User: How does a binder grip a helical surface where greasy side chains sit among many arginines and lysines? It has to cover the first kind while accommodating the charge of the second. My target is large ribosomal subunit protein uL29, and the binder is a nanobody.

Target sequence: MALLKSKQLKNLSVDELKNKLKELRLELFKERSAVEMRRIGKNTKRIRDLRKNIARILTVLREKGIHA

Starting nanobody: QVQLVESGGGLVQPGGSLRLSCAASGFTFSDYAMIWVRQAPGKGPEWIAYIDGSIVSFRDDSTKGRFTISRDNAKNTLYLQMTSLKPEDTALYYCARVDYDGIRIDYRGPGTQVTVSS

Backbone model:
Amino acid sequence: MALLKSKQLKNLSVDELKNKLKELRLELFKERSAVEMRRIGKNTKRIRDLRKNIARILTVLREKGIHA
Amino acid sequence: QVQLVESGGGLVQPGGSLRLSCAASGFTFSDYAMIWVRQAPGKGPEWIAYIDGSIVSFRDDSTKGRFTISRDNAKNTLYLQMTSLKPEDTALYYCARVDYDGIRIDYRGPGTQVTVSS
């Protein structure tokens, strides 16, 4: 998964950002669950990229006045 | 204080149905993804179903057709509707909150026992 740039995220509406956040949270949950159950080798880059993208979305939401 | 309290477990015959409830308090329920987890005797915990707003996911297909996860944000309550229950569904079932960043489970309830037996 590619890292999402702040400029691209700032063009999204609050509803679009919230939906993207939920999608990324699910993906992160699944990636961590797969590792913990010993199914699959390491996908540490994907986990790291998901965490970074979630953090960027949260930052843009705060700039739009949405509190966590 | 964050609190999660499950109810609705019990003894049921194979093929039966149960509806589990999880009452949540001490946090803004609608802001968090929630999951159901079960732990069968002698086994480790196993997440079953995940819900975040309208987004729903199941860990595997074996329960997807028999179990339904839902939530009522106005009542701060998470549900698991179970049908076509089998003896291998016997376990302690508990709800858990996924932290706001989506990284880990940060709180769980004490659980409710589901026993499927003749």
């Amino acid at each position: 998964m590619a890292l999402l740039k702040s400029k691209q995220l700032k063009n999204l509406s609050v509803d679009e950002l919230k939906n993207k956040l939920k999608e990324l949270r699910l993906e992160l949950f699944k990636e961590r669950s797969a590792v913990e159950m010993r199914r699959i080798g390491k996908n540490t880059k994907r986990i790291r990229d998901l965490r970074k993208n979630i953090a960027r979305i949260l930052t843009v939401l705060r700039e739009k006045g949405i509190h966590a | 204080q964050v609190q999660l309290v499950e109810s609705g477990g019990g003894l049921v015959q194979p093929g039966g149905s149960l509806r589990l409830s999880c009452a949540a308090s001490g946090f803004t329920f609608s802001d968090y993804a929630m999951i159901w987890v079960r732990q069968a005797p002698g086994k480790g915990p196993e997440w079953i179903a995940y819900i975040d707003g309208s987004i729903v996911s199941f860990r595997d297909d074996s329960t997807k057709g028999r179990f339904t996860i839902s939530r009522d944000n106005a009542k701060n309550t998470l549900y698991l509707q179970m049908t076509s229950l089998k003896p291998e569904d016997t376990a302690l079932y508990y709800c858990a909150r996924v932290d706001y960043d989506g990284i880990r489970i940060d709180y769980r309830g004490p659980g409710t026992q589901v026993t499927v037996s003749s």

Reply: Every structure and outcome here is computed, with no affinity measured. In the starting model, binder Ile35, Trp47 and Tyr50 surround target Phe29. The binder's CDR2 loop lies against target Lys22, Glu23 and Leu26, while its CDR3 loop hydrogen-bonds to target Arg25 and Arg32.

User: Take the binder swaps Tyr50Phe and Ser57Val, in CDR2. Tyr50 touches target Leu26 and Phe29 and hydrogen-bonds to Leu26's backbone; Ser57 touches target Leu26 and hydrogen-bonds to Lys30. Is my colleague right to expect poorer binding?

Reply: Yes, predicted binding is weaker, so the starting design stays. The mutant has no reliable pose. Both swaps remove a hydrogen-bonding hydroxyl, which may explain the loss.

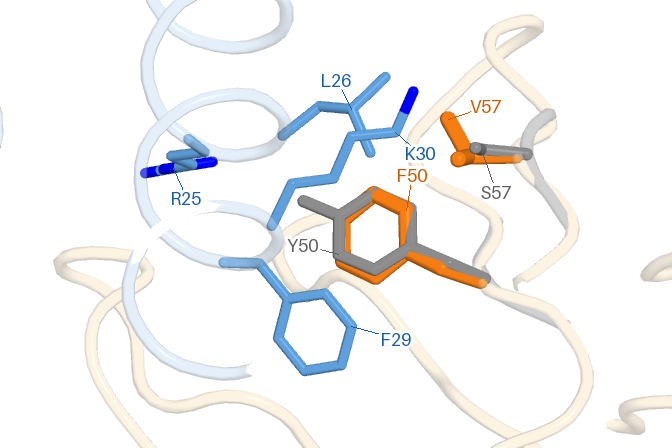
Tyr50Phe and Ser57Val are laid onto the earlier pose, with old side chains gray, new ones orange, and target Arg25, Leu26, Phe29 and Lys30 blue. Each close-up shows one of several predicted models, with close polar atoms joined by dashes; some don't hold up in repeat predictions, and the text doesn't count them.

User: In CDR1, Asp31 only grazes target Arg25. Were the binder to carry Asp31Glu, how would it fare?

Reply: It is predicted to be on par, so the swap is not kept. Glutamate offers the same charge with more reach, yet still only grazes target Arg25.

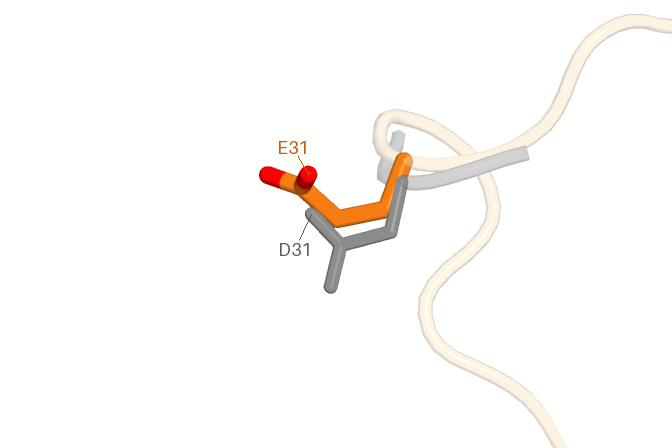
Asp31Glu is shown with no target residue close enough to draw.

User: Gly102, in CDR3, brushes target Arg25, Leu28 and Phe29. Is Gly102Lys an improvement or a regression?

Reply: A predicted improvement, making this the best design so far. Lysine hardly meets target Arg32, but the pose shifts. Binder Ile103 settles against target Arg25, Leu28 and Phe29, while binder Tyr50 and Tyr100 lose hydrogen bonds. The benefit may therefore be indirect.

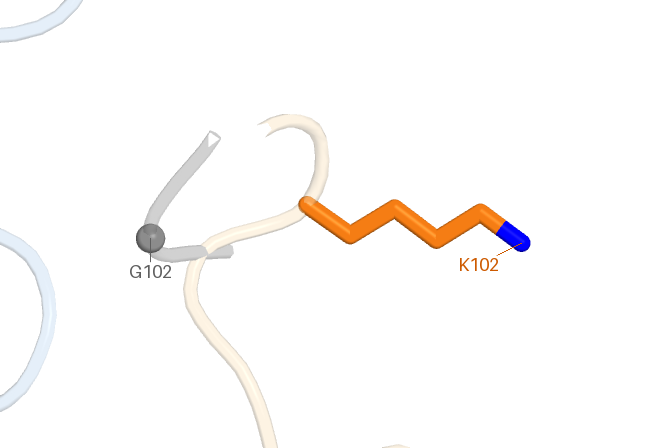
Gly102Lys is shown with the old binder laid onto the new pose and no target residue near enough to draw.

User: With Lys102 skimming target Arg32 and Ile103 against that patch, does Lys102Leu plus Ile103Trp hurt binding?

Reply: Yes, it greatly hurts predicted binding, and both are dropped. No dependable pose emerges. Tryptophan may be too bulky here, but its effect cannot be separated from leucine's.

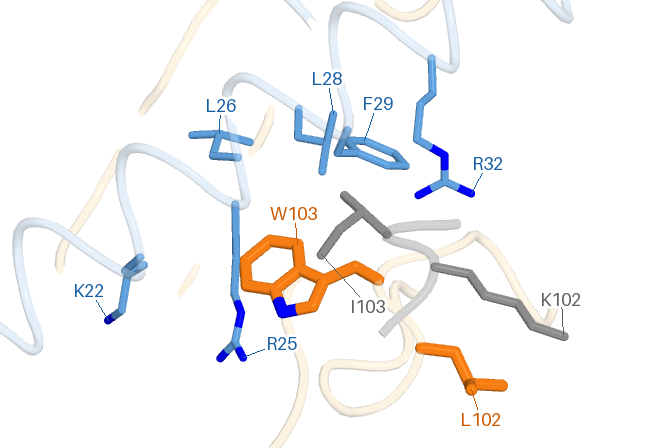
Lys102Leu and Ile103Trp appear with target Arg25, Leu28, Phe29 and Arg32.

User: What do Asp99Ser and Lys102Gly do to the strength of the complex? Asp99, in CDR3, has no lasting contact, and Lys102 skims target Arg32.

Reply: Nothing notable in the prediction, so neither is kept. Both new residues brush target Arg25. The pose shifts, restoring binder Tyr50's hydrogen bond and binder Asp52's salt bridge to target Arg25, while binder Ile103 loses packing. These changes plausibly cancel.

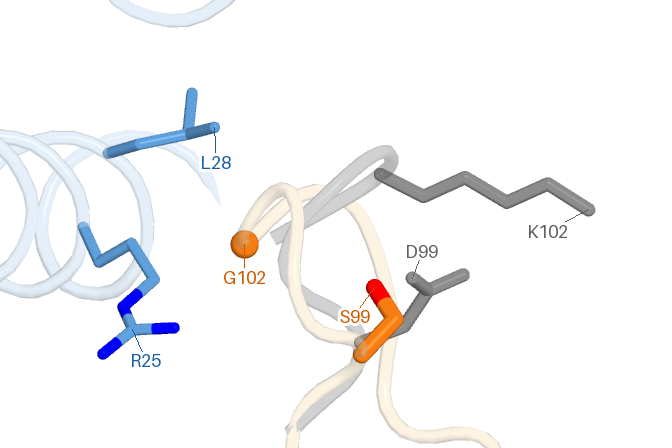
Asp99Ser and Lys102Gly appear with target Arg25 and Leu28, the old binder laid onto the new pose.

User: Asp52, in CDR2, rests on target Lys22, and Arg104, in CDR3, sits near the like charge of target Arg32. My colleague thinks Asp52Leu with Arg104Lys binds more poorly. Is that true?

Reply: Yes, predicted binding is far poorer, and the mutant is set aside. It has no trustworthy pose to inspect. Losing an acid beside a lysine could be costly, though either swap may be responsible.

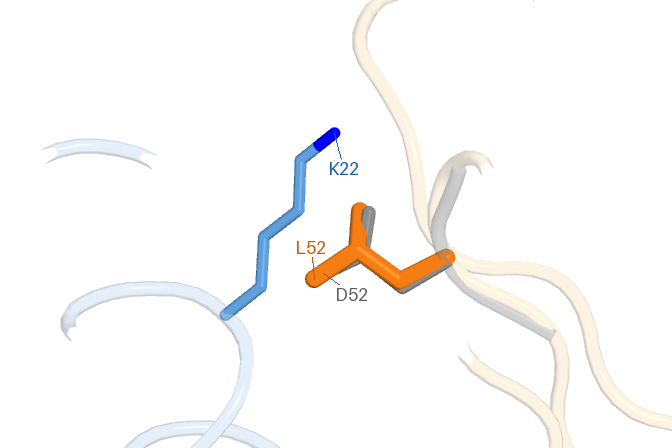
Asp52Leu is laid onto the earlier pose beside target Lys22.

User: How would the binder fare with Ser57Val and Ile103Leu? Ser57 touches target Leu26 and bonds to Lys30; Ile103 lies against target Arg25, Leu28 and Phe29.

Reply: Far worse, by prediction, so neither is kept. The pose is again uncertain. Both mutants containing Ser57Val lose ground, which casts suspicion on it, but leucine's different branching could also spoil the fit.

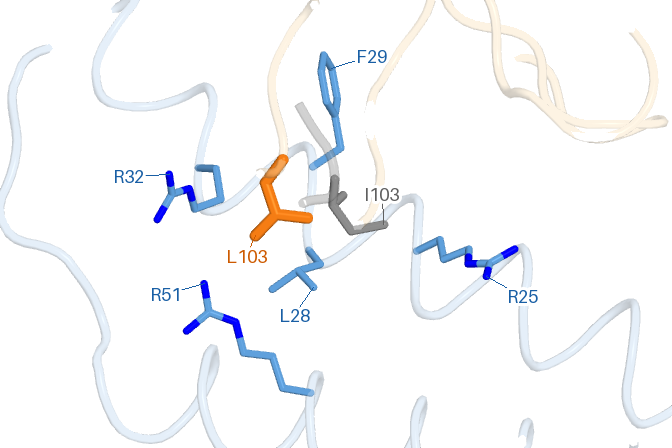
Ile103Leu appears with target Arg25, Leu28, Phe29, Arg32 and Arg51.

User: Is Arg59Glu with Arg104Pro an improvement or a regression? Arg59, in CDR2, currently has no stable contact, and Arg104 remains near target Arg32.

Reply: A computed improvement, and both join Lys102 in the best design so far. Glu59 forms a salt bridge with target Arg38, and Pro104 nestles against target Phe29, Arg32 and Glu36. Binder Val98 also reaches target Phe29, while binder Ile103 leaves its patch. Together the swaps probably replace repulsion with attraction and close packing.

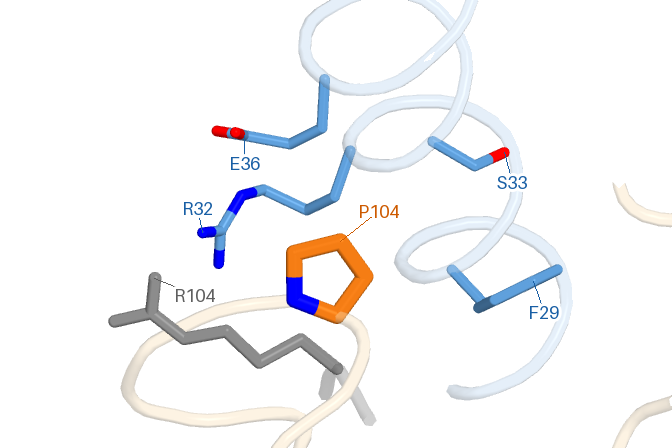
Arg104Pro appears with target Phe29, Arg32, Ser33 and Glu36.

User: Lys102 now makes a backbone hydrogen bond to target Arg32. Does Lys102Gly hurt binding?

Reply: No, predicted binding is essentially unchanged, and lysine stays. Glycine makes the same bond, and binder Asp99 adds a backbone bond to that arginine. The lysine side chain seems dispensable in this setting.

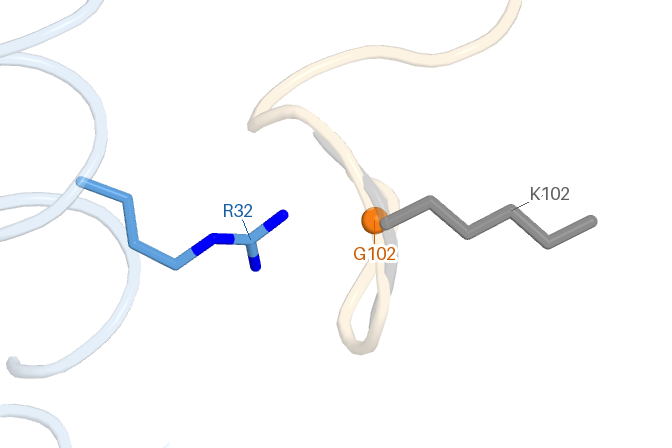
Lys102Gly appears beside target Arg32.

User: What does pairing Tyr100Glu with Lys102Gly do to the complex? Tyr100, in CDR3, leans on target Arg25, and Lys102 has that backbone bond.

Reply: It strengthens the modelled complex, giving a new best design so far. Both new residues touch the target only lightly, but binder Asp101 gains a salt bridge and backbone bond to target Arg32 and rests against Arg51. Since Lys102Gly alone is neutral, Tyr100Glu seems to matter, perhaps by letting the loop resettle.

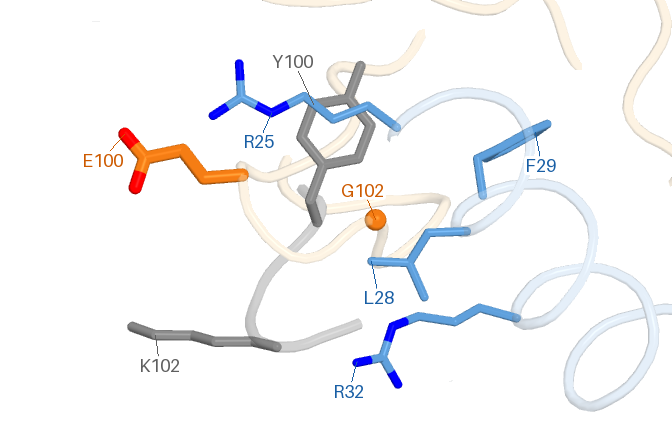
Tyr100Glu and Lys102Gly appear with target Arg25, Leu28, Phe29 and Arg32.

User: Glu100 just brushes target Arg25. My colleague expects Glu100Gly to bind more poorly. Do you agree?

Reply: No, predicted binding is comparable, and glutamate stays. Glycine brushes target Arg25 too. This suggests the preceding gain owes more to removing tyrosine than to adding charge.

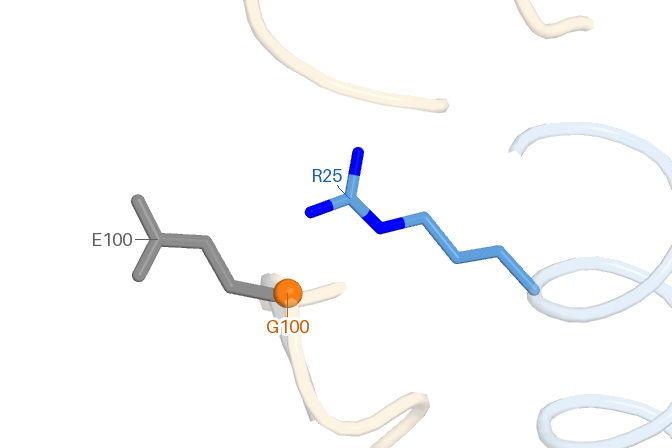
Glu100Gly appears beside target Arg25.

User: Glu59 pairs with target Arg38, and Val98, in CDR3, touches target Phe29. How would a mutant with Glu59Arg and Val98Asp fare?

Reply: It is expected to fare far worse and is dropped. Asp98 keeps the contact and bridges to target Arg32, but binder Asp101 loses its hold on target Arg32 and Arg51. Arg59 gives up its salt bridge and approaches target Arg39. Repulsion there, and an acid against an aromatic ring, may outweigh the new bonds.

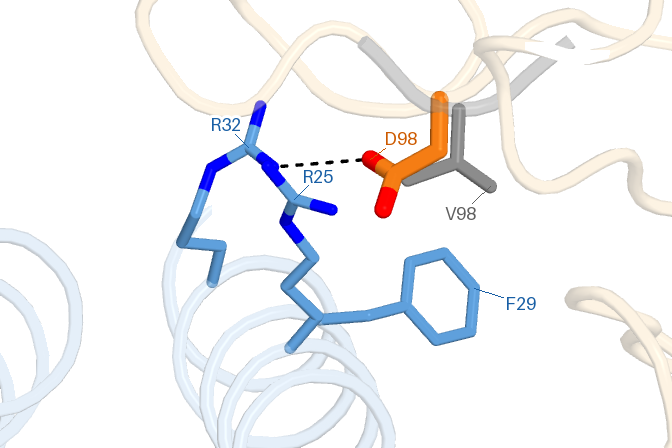
Val98Asp appears with target Arg25, Phe29 and Arg32.

User: Ile103 now grazes target Arg32 and Glu36, while Pro104 fits against target Phe29, Arg32, Ser33 and Glu36. Is Ile103Gln with Pro104Arg an improvement or a regression?

Reply: A large predicted regression, so neither is kept. Gln103 gains packing and a hydrogen bond to target Arg51, but Arg104 trades proline's fit for a positive charge near target Arg32. Binder Asp101 also loses its contacts, which probably adds to the cost.

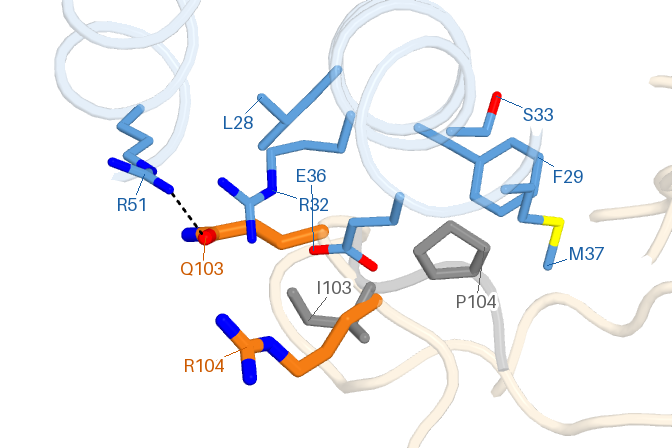
Ile103Gln and Pro104Arg appear with target Leu28, Phe29, Arg32, Glu36 and Arg51.

User: Do Ser57Thr and Glu59Asn hurt binding? Ser57 touches target Leu26 and bonds to Lys30, and Glu59 pairs with target Arg38.

Reply: Yes, predicted binding falls sharply, and both are discarded. Thr57 still touches target Leu26 but loses the hydrogen bond, and neutral Asn59 scarcely reaches target Arg38. Binder Asp101 also loses its bridge to target Arg32. New packing on target Met37 apparently cannot compensate.

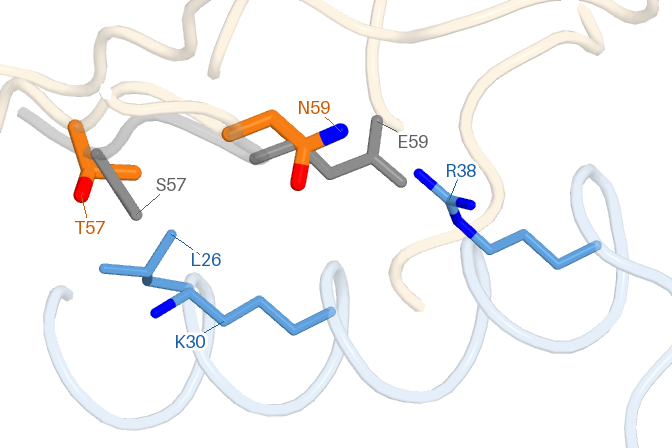
Ser57Thr and Glu59Asn appear with target Leu26, Lys30 and Arg38.

User: In CDR3, Gly102 skims target Leu28, Phe29 and Arg32, and Ile105 rests on target Met37. What do Gly102Met and Ile105Trp do to the complex?

Reply: They weaken it in the prediction and are not kept. Trp105 spreads across target Ser33, Glu36 and Met37, while Met102 only skims target Arg32. Binder Asp101 loses its bridge to target Arg51, so the added bulk may displace the loop.

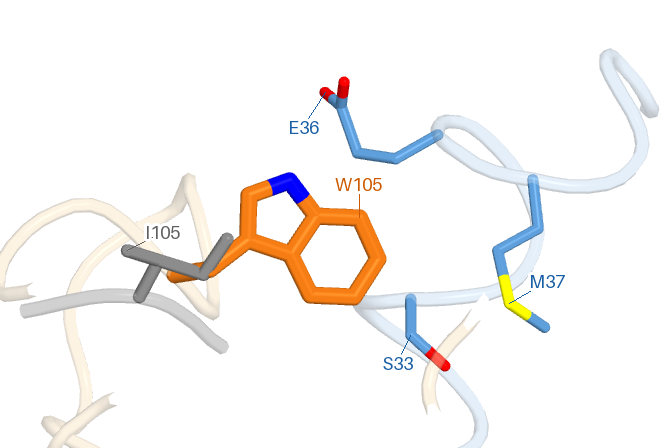
Ile105Trp appears with target Ser33, Glu36 and Met37.

User: Asp52 rests on target Lys22, and Ile103 grazes target Arg32 and Glu36. Does Asp52Tyr with Ile103Tyr bind more poorly, as my colleague thinks?

Reply: No, it is predicted to bind more strongly and becomes the best design so far. Tyr52 lies against target Lys22 and Arg25, hydrogen-bonding to the latter. Tyr103 lies against target Arg32 and Glu36, hydrogen-bonding to the former. Binder Ser57 loses its bond to target Lys30. Tyrosine can cover a long side chain while bonding to its tip, which may help at either position.

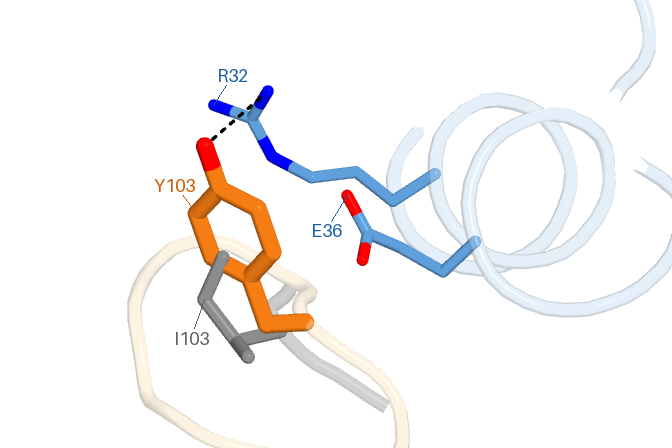
Ile103Tyr appears with target Arg32 and Glu36.

User: Gly53, in CDR2, brushes target Lys22, and Asp101 bridges target Arg32 and Arg51. Were the binder to carry Gly53Glu and Asp101Pro, how would it fare?

Reply: Far worse in the prediction, so both are dropped. Glu53 gains a salt bridge to target Lys22, but Pro101 merely grazes target Leu28, and binder Tyr103 loses its hydrogen bond. Losing the aspartate's bridges plausibly dominates.

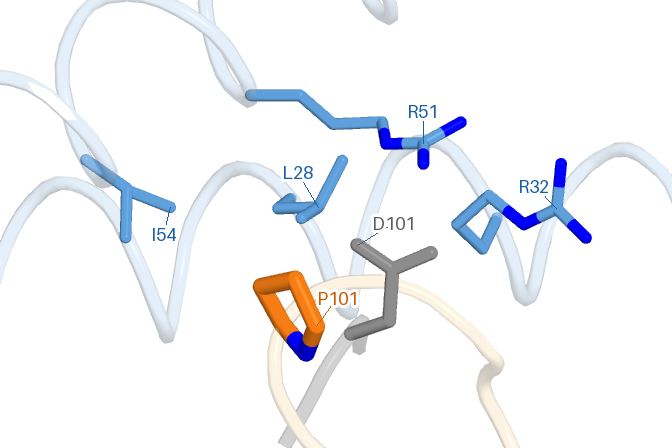
Asp101Pro appears with target Leu28, Arg32, Arg51 and Ile54.

User: Besides those bridges, Asp101 makes a backbone bond to target Arg32. Is Asp101Ile alone an improvement or a regression?

Reply: A large predicted regression, so aspartate stays. Isoleucine keeps the backbone bond but cannot form salt bridges, which points to the carboxylate as the important part.

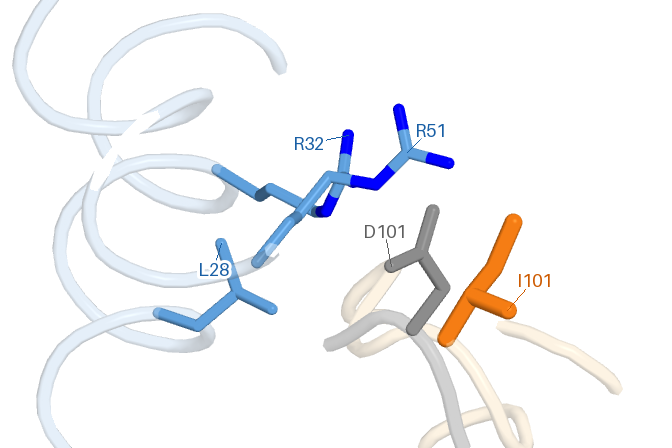
Asp101Ile appears with target Leu28, Arg32 and Arg51.

User: Which design is best overall, and what does this target want?

Reply: The best carries Asp52Tyr, Arg59Glu, Tyr100Glu, Ile103Tyr and Arg104Pro, with position 102 back to glycine. Its interface is confidently modelled, and its predicted binding is far better than the starting design's.

Final sequence: QVQLVESGGGLVQPGGSLRLSCAASGFTFSDYAMIWVRQAPGKGPEWIAYIYGSIVSFEDDSTKGRFTISRDNAKNTLYLQMTSLKPEDTALYYCARVDEDGYPIDYRGPGTQVTVSS

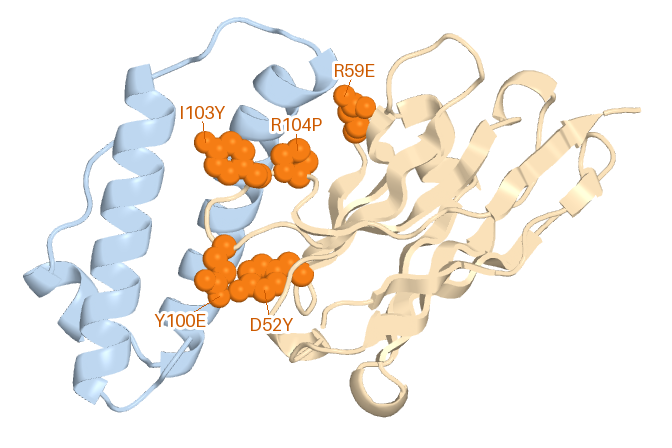
The whole final complex shows the target pale blue, the binder pale orange, and side chains that differ from the start as orange spheres.

The predictions favor a nonpolar core bordered by well-placed acids. Binder Ile35, Trp47, Tyr50, Val98 and Pro104 enclose target Phe29, while binder Val37, Pro45 and Ile105 cover target Met37. The clearest single requirement is binder Asp101, paired with target Arg32 and Arg51.

They also favor binder Glu59 facing target Arg38, proline at binder position 104, and tyrosines at 52 and 103 along the target's basic side chains, though that evidence comes from paired swaps. Binder position 100 accepts glutamate or glycine, and 102 glycine or lysine, depending on its neighbors. Binder Tyr50 and Ser57 are safest left alone.

The predictions argue against arginine at binder positions 59 and 104, and against CDR3 changes that pull Asp101 from its partners, even when they add contacts elsewhere.